# A nanobody against a bacterial DUF4258 protein

The target is a bacterial DUF4258 domain-containing protein, possibly one domain of it. Its site spans β-strands, their adjoining loops and neighbouring helices.

Target sequence: MSDVPGHLRASDAKKRIRCIQKDGWVLFSRHAEDEMRKDELSLRDVENVLRGGVVREPEWENGSWRYHVETSKIRVVIAFRDENTLVVVTAMRRNR

Starting nanobody: QVQLVESGGGLVQPGGSLRLSCAASGFDLDLYVMNWVRQPPGKGLEWVSGINRTGRRTTYADSVEGRFTIIRDNDKKMVYLQMTSLKTEDTAVYYCARYTIDDGEDYIDHEGQGTQVTVSS

The predicted pose of the binder on its target:
Amino acid sequence: MSDVPGHLRASDAKKRIRCIQKDGWVLFSRHAEDEMRKDELSLRDVENVLRGGVVREPEWENGSWRYHVETSKIRVVIAFRDENTLVVVTAMRRNR
Amino acid sequence: QVQLVESGGGLVQPGGSLRLSCAASGFDLDLYVMNWVRQPPGKGLEWVSGINRTGRRTTYADSVEGRFTIIRDNDKKMVYLQMTSLKTEDTAVYYCARYTIDDGEDYIDHEGQGTQVTVSS
Repeated sequence: MSDVPGHLRASDAKKRIRCIQKDGWVLFSRHAEDEMRKDELSLRDVENVLRGGVVREPEWENGSWRYHVETSKIRVVIAFRDENTLVVVTAMRRNR
Repeated sequence: QVQLVESGGGLVQPGGSLRLSCAASGFDLDLYVMNWVRQPPGKGLEWVSGINRTGRRTTYADSVEGRFTIIRDNDKKMVYLQMTSLKTEDTAVYYCARYTIDDGEDYIDHEGQGTQVTVSS
């Protein structure tokens, strides 16, 4: 039963995110682009959160496992497409 | 406003070389996976090549692998396609394009008029 696509413990997700940032494919959804513009979040902000933020337990949303990666000020939500590809589904400032 | 402006096309003999350029403005180029696509005469769009946001990873259609090289310069807001060993079947209008995901589906969004490459003896 470990075969559910994209279902990883938070620690394994953190390792995969780091690998993907280095040599993989980070894709942005249009929704994420819109939210980043609205909240004035830069690429550097999202990269910093993915590199150093706390990875939460995954949540099943809209047909895929989603991972919230957070600092005190910013939340980035991602989904894995495969072992070398992640999609930034949205990003937002927290408590705004 | 988002703009992608392709240039560098022209008429070339088989076996020749061309370097296409794509100037990007109105968006953060370094946020995007970028691609080249082409439209041969009377046909739909055909994917040619892609490059990740840092430029460290590239992919190519089988038909062009080994002959074409995609390159990006994020500081200058440029994407390039170096083409060598050109064949008549490479004749097409070439577009650079952003890779994006809308409503959970992938699409390649080209915005410019493209640049014509004609390979003919």

Every structure and binding change here comes from a computational model judging predicted interfaces, with nothing measured. Numbering is sequential along each chain. Each mutant edits the template, the best binder so far, and is compared with it.

## The strand face and its borders

Q: Binder Leu31 touches target Phe28 and Leu43, and binder Val33 touches target Trp25 and Leu27. What is the predicted effect of Leu31Ile+Val33Tyr on binding?

A: Negative. No reliable pose emerges; tyrosine may be too bulky for valine's place.

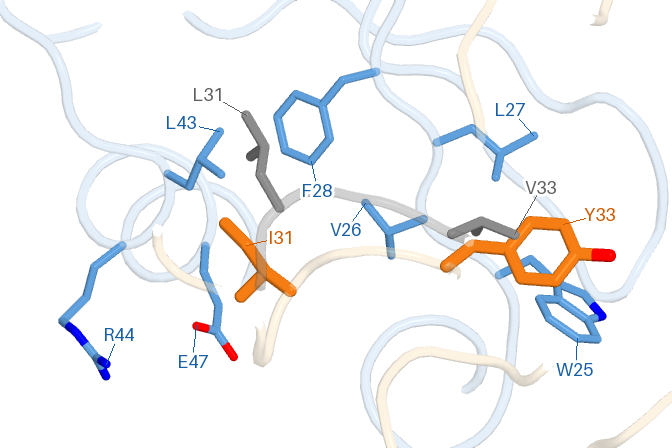
Leu31Ile+Val33Tyr near target Trp25, Leu27 and Leu43, with old side chains gray, new ones orange and target residues blue. These views use one predicted model apiece and draw its polar contacts as dashes; a bond that most other predictions lack is treated as absent in the text.

Q: Binder Ile101 rests against target Leu27, Ser29 and Val87, and both its backbone and binder Tyr107 hydrogen-bond to target Arg30. How is predicted binding affected by Ile101Thr+Tyr107Arg?

A: Negatively. The pose is uncertain, but the added arginine might repel target Arg30.

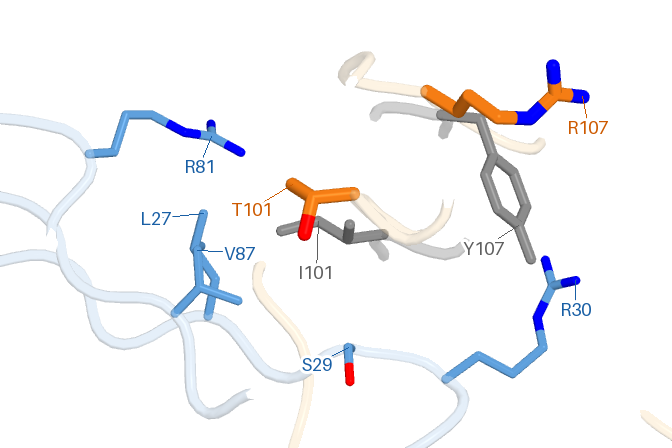
Ile101Thr+Tyr107Arg near target Leu27, Arg30 and Val87.

Q: Binder Asn52 touches target Trp25 and hydrogen-bonds to Gly24's backbone, while binder Arg56 forms a salt bridge with target Asp23. Does Asn52Lys+Arg56Tyr undermine the template's modelled binding?

A: Yes, it does. The mutant cannot be placed confidently, perhaps because it disrupts those polar links.

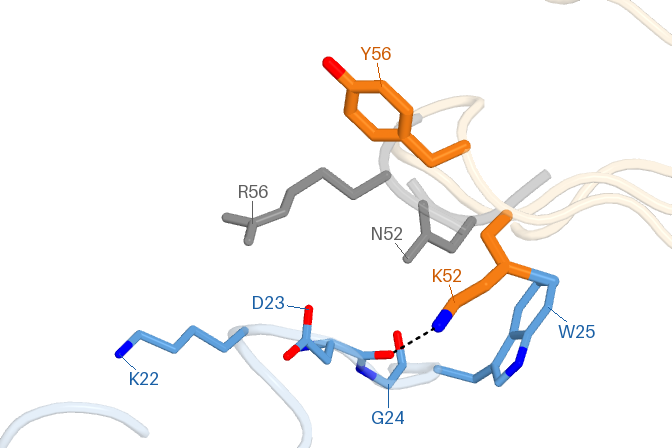
Asn52Lys+Arg56Tyr near target Asp23, Gly24 and Trp25.

Q: Binder Leu31 meets target Phe28 and Leu43, and binder Asp102 pairs with target Arg30. Does Leu31Met+Asp102Val make the predicted binding less effective?

A: No, more effective, and this becomes the template. Met31 retains target Leu43, while Val102 only grazes target Arg30. These contacts do not explain the gain.

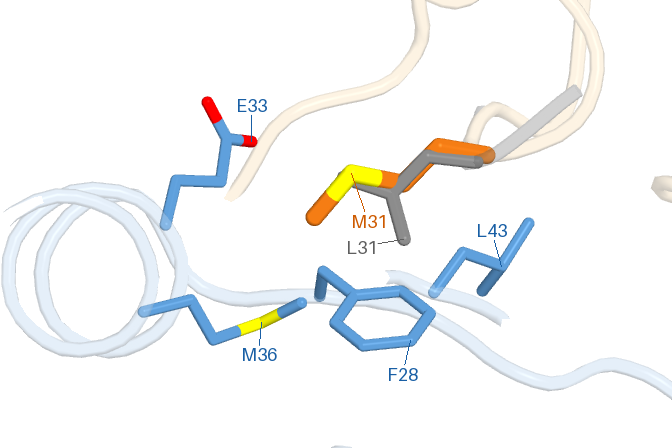
Leu31Met near target Phe28 and Leu43.

Q: Binder Asn52 contacts target Gly24 and Trp25, and binder Arg53 pairs with target Glu47. What is the computed effect of Asn52Val+Arg53Tyr?

A: Negative. Val52 keeps only target Trp25. Tyr53 reaches target Leu27, Phe28 and Leu43, hydrogen-bonding to Phe28's backbone, but binder Val33 loses its packing and binder Arg56 its bond to target Lys22. The new contacts apparently cannot repay the losses, which include the salt bridge.

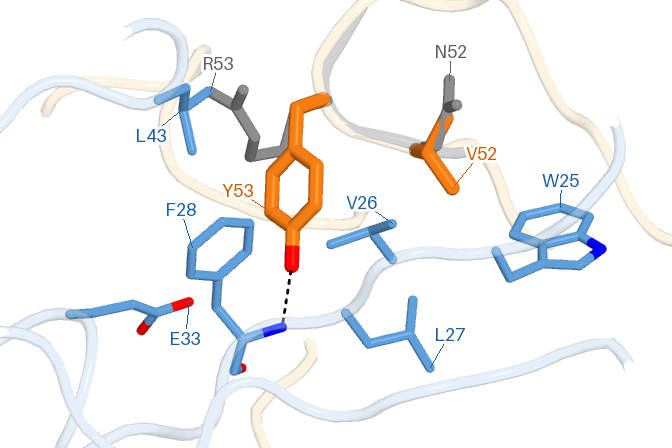
Asn52Val+Arg53Tyr near target Trp25, Phe28 and Leu43, with the old binder laid onto the new pose.

Q: With binder Val33 against target Trp25 and Leu27, and binder Arg53 bridging to target Glu47, how does Val33Asp+Arg53Lys affect expected binding?

A: Very negatively, leaving no trustworthy pose. Burying aspartate's charge against hydrophobic side chains is probably costly, though the shorter lysine may contribute.

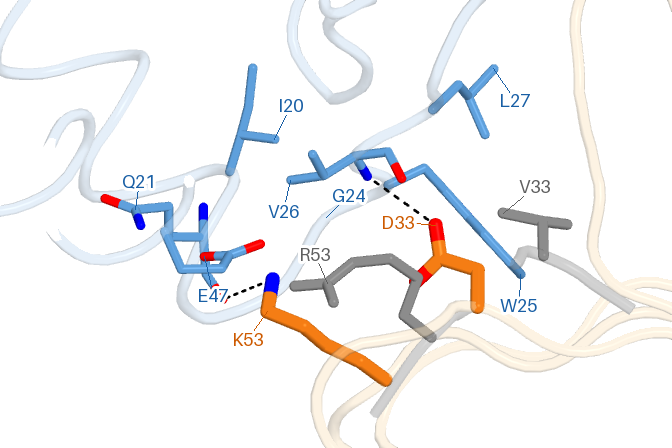
Val33Asp+Arg53Lys near target Trp25, Leu27 and Glu47.

## The target's Leu43 helix and Asp23 loop

Q: Binder Met31 touches target Leu43, while binder Tyr99 touches target Leu27 and hydrogen-bonds to Arg81. Does Met31Tyr+Tyr99Ile undermine what the template does well?

A: No, it is predicted to build on it, and both edits carry forward. Tyr31 spreads across target Leu43, Arg44 and Glu47, while Ile99 just brushes target Phe28. Broader coverage of the helix may help, as may less bulk at 99.

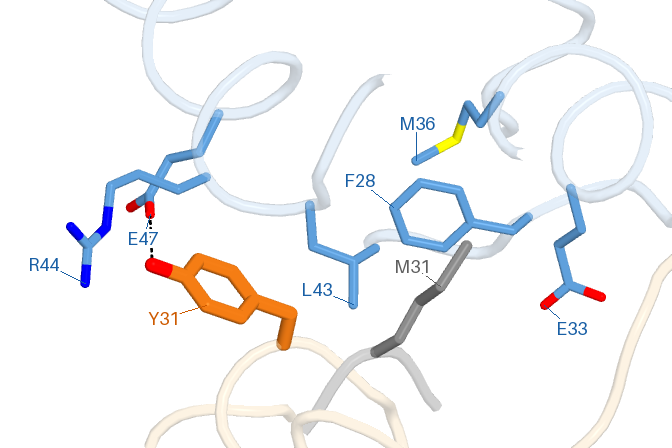
Met31Tyr near target Leu43, Arg44 and Glu47.

Q: Binder Tyr31 now covers that helix, and binder Thr54 skims target Lys22. Does Tyr31His+Thr54Glu render the binder less effective?

A: Yes, far less, in the prediction. His31 keeps only target Leu43, and Glu54 finds no lasting partner. Reduced packing and repulsion from target Asp23 are both plausible causes.

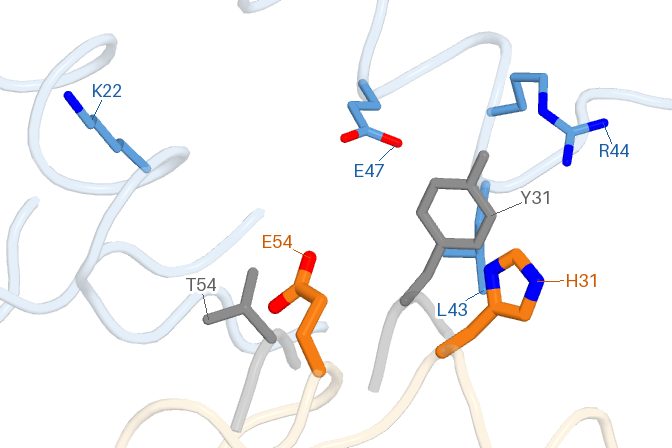
Tyr31His+Thr54Glu near target Lys22, Leu43 and Glu47.

Q: Binder Tyr31 lies on the helix; binder Arg57 touches target Trp25 and Asn84 and hydrogen-bonds to Asp23's backbone. What is the predicted effect of Tyr31Trp+Arg57His?

A: Neutral, so the template stays. Trp31 covers target Leu43 and Glu47, and His57 keeps only target Trp25. New hydrogen bonds from binder Asn52 and Thr54 to target Asp23 may offset the losses.

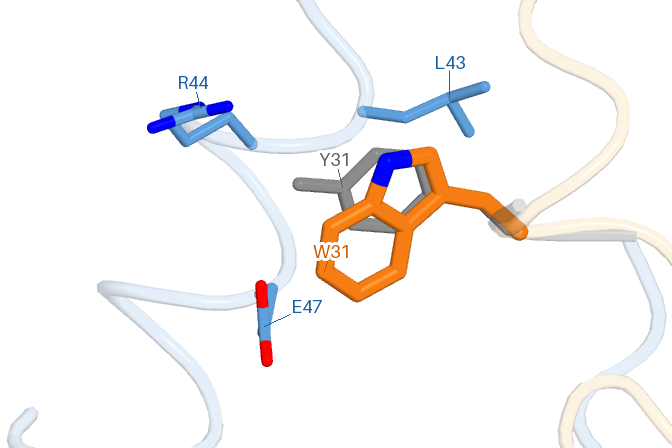
Tyr31Trp near target Leu43, Arg44 and Glu47.

Q: Binder Arg53 links to target Glu47 and Gln21's backbone, and binder Asp106 pairs with target Arg81. How does modelled binding respond to Arg53Thr+Asp106Gln?

A: Very negatively. No dependable pose results, plausibly because neutral side chains cannot preserve either salt bridge.

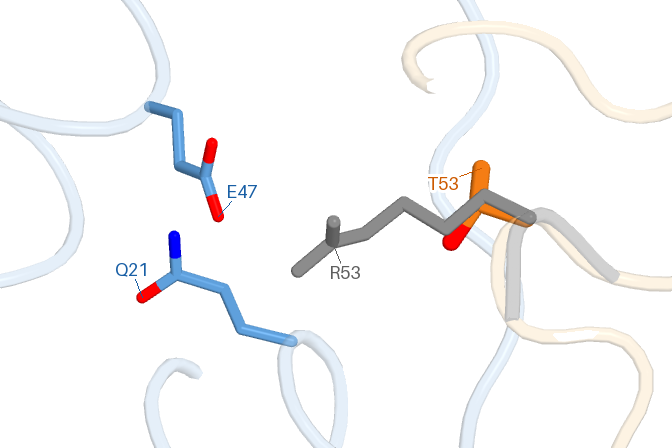
Arg53Thr near target Gln21 and Glu47, with the mutant laid onto the template's pose.

Q: Binder Asp28 grazes target Leu43, and binder Arg57 contacts target Asp23, Trp25 and Asn84. Does Asp28Ile+Arg57Lys undermine the template's predicted hold?

A: Yes, it weakens it. Ile28 makes no stable contact. Lys57 touches target Asp23 and Trp25 without the backbone hydrogen bond, suggesting that arginine's broader tip suits this loop.

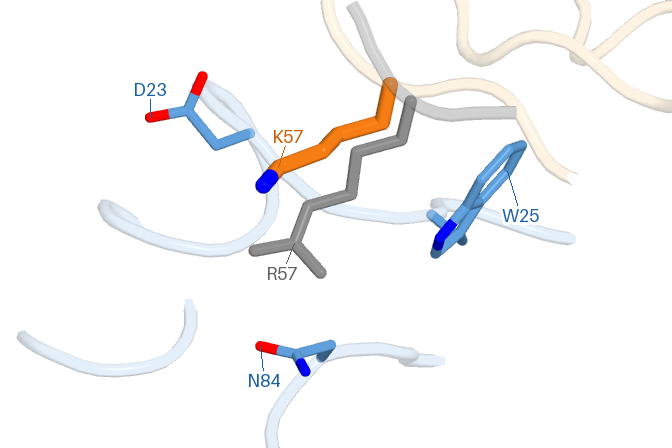
Arg57Lys near target Asp23, Trp25 and Asn84.

## Around the target's Phe28 strand edge

Q: Binder Thr54 skims target Lys22. Binder Ile101 touches target Leu27, Phe28, Ser29 and Val87, pairing backbones with Phe28 and Arg30. Does Thr54Ser+Ile101Glu make the binder less effective?

A: No, it is predicted to be more effective, and becomes the template. Glu101 keeps the backbone pairing with less packing. Binder Ser54 and Asn52 gain hydrogen bonds to target Asp23, and binder Thr100 to target Phe28's backbone, which may explain the improvement.

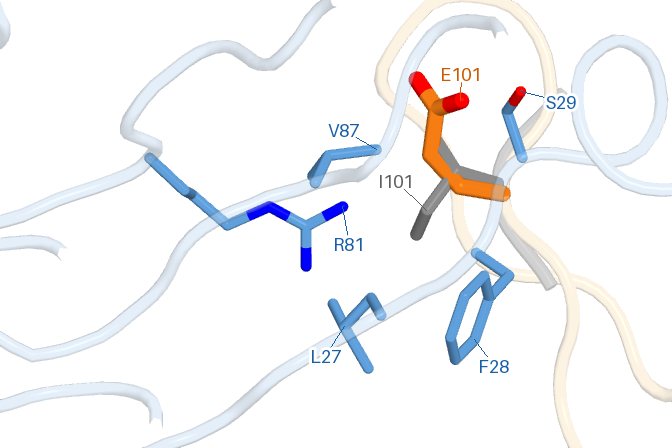
Ile101Glu near target Phe28, Ser29 and Val87.

Q: Binder Ile99 has no steady partner, while binder Thr100 hydrogen-bonds to target Glu33 and the Phe28 and Arg30 backbones. What is the modelled effect of Ile99Tyr+Thr100Val?

A: Negative. Tyr99 meets target Phe28, Ser29, Arg30 and Glu33. Val100 touches target Leu27 and Val87 but hydrogen-bonds only to Phe28, and binder Arg98 loses its salt bridge to target Glu33. The polar losses may outweigh the added packing.

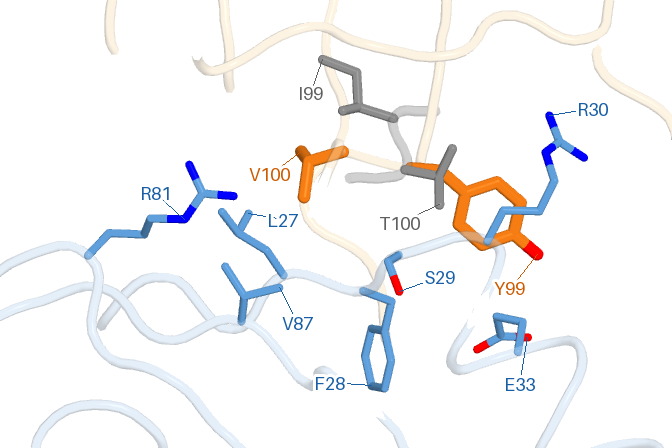
Ile99Tyr+Thr100Val near target Phe28, Arg30 and Glu33.

Q: Binder Thr100 holds that same network, and binder Asp103 has no regular target contact. How is computed binding affected by Thr100Val+Asp103Gly?

A: It isn't, really, and the template stands. Val100 leans on target Ser29 and Arg30, while Gly103 stays unengaged. Either threonine's hydrogen bonds are dispensable or glycine compensates.

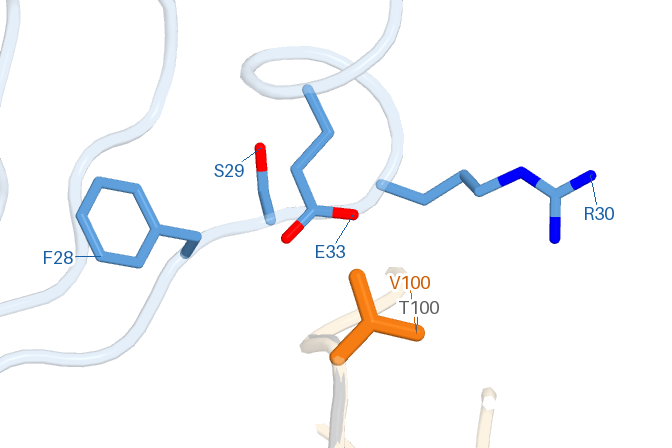
Thr100Val near target Ser29, Arg30 and Glu33.

Q: Binder Ile108, unlike the hydrogen-bonded Thr100, has no consistent target partner. Does Thr100Val+Ile108Phe undermine the template?

A: Yes, predicted binding falls, despite a new salt bridge from binder Asp109 to target Arg30. Val100 again meets target Ser29 and Arg30, and Phe108 makes no lasting contact. The contacts leave the difference from the previous mutant unexplained.

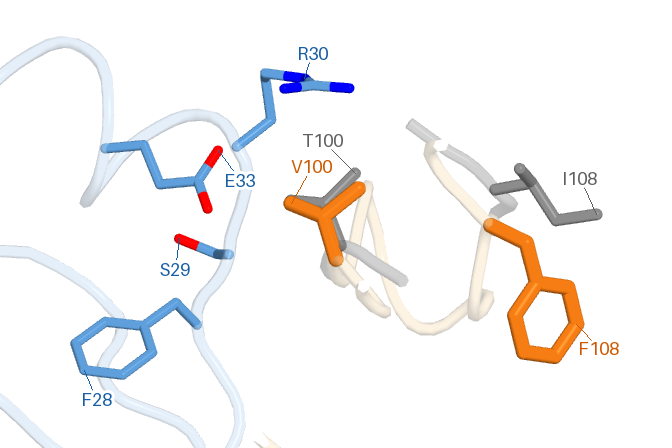
Thr100Val+Ile108Phe near target Ser29, Arg30 and Glu33.

Q: Neither binder Leu29 nor Ile99 steadily touches the target. Does Leu29Phe+Ile99Tyr leave expected binding less effective?

A: Yes, much less. Phe29 stays unengaged, while Tyr99 touches target Leu27 and hydrogen-bonds to Arg81. Binder Arg98 again loses target Glu33, so tyrosine may unsettle its own loop, though phenylalanine could also strain the nanobody.

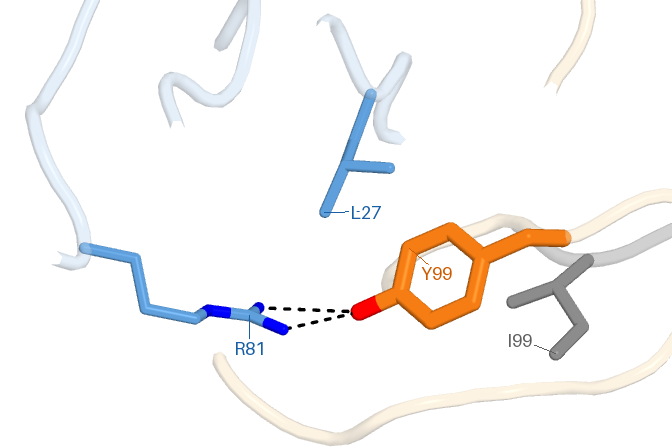
Ile99Tyr near target Leu27 and Arg81.

Q: Binder Glu101 pairs backbones with target Phe28 and Arg30 and touches Ser29 and Val87; binder Val102 rests on target Arg30. What is the predicted effect of Glu101Val+Val102Ile?

A: Positive, and both edits are kept. Val101 preserves those contacts and adds target Leu27 and Phe28, while Ile102 stays against target Arg30. Valine, hydrophobic and strand-favoring, probably suits this edge.

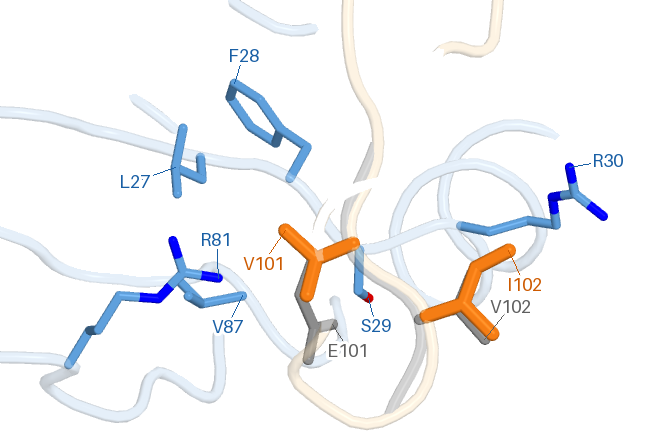
Glu101Val+Val102Ile near target Leu27, Phe28 and Arg30.

Q: Binder Tyr31 covers target Leu43, Arg44 and Glu47, and binder Val101 lines the strand edge. How does Tyr31Met+Val101Ile affect modelled binding?

A: Very negatively. Both positions keep their partners, so the contacts alone give no explanation; side-chain shape may matter.

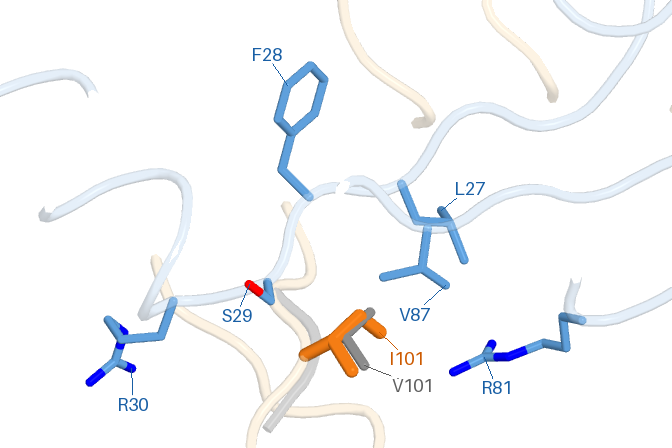
Val101Ile near target Leu27, Phe28 and Val87.

## The whole interface

The best design carries Leu31Tyr+Thr54Ser+Tyr99Ile+Ile101Val+Asp102Ile. Its interface is confidently modelled, and its predicted binding is far better than the starting nanobody's.

Final sequence: QVQLVESGGGLVQPGGSLRLSCAASGFDLDYYVMNWVRQPPGKGLEWVSGINRSGRRTTYADSVEGRFTIIRDNDKKMVYLQMTSLKTEDTAVYYCARITVIDGEDYIDHEGQGTQVTVSS

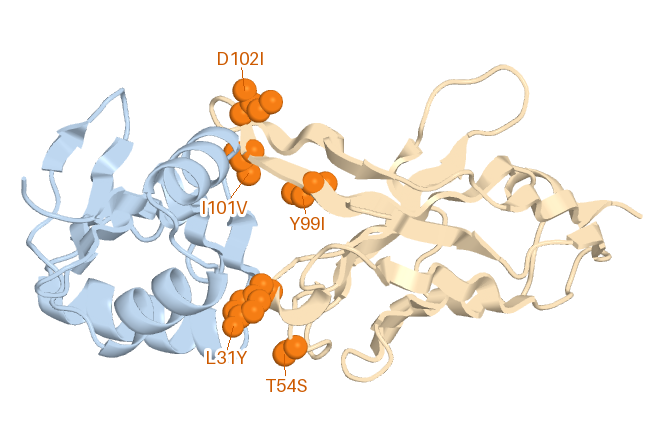
The final complex, with the target pale blue, the binder pale orange and side chains that differ from the start as orange spheres.

Because the edits come in pairs, single-position preferences remain inferences. The predictions favor a large aromatic at binder position 31 against the target's Leu43 helix, and compact hydrophobic residues at 33 and 101 against its strands, with 101 also pairing backbones. Binder positions 99 and 102 do well with isoleucine, while 100 can tolerate valine in some company.

Around this core, they favor binder Asn52, Ser54, Arg56 and Arg57 along the target's Asp23 loop, plus salt bridges from binder Arg53 to target Glu47 and binder Asp106 to target Arg81. They disfavor charge or bulk at binder position 33, glutamate at 54, tyrosine at 99, and giving up those salt bridges.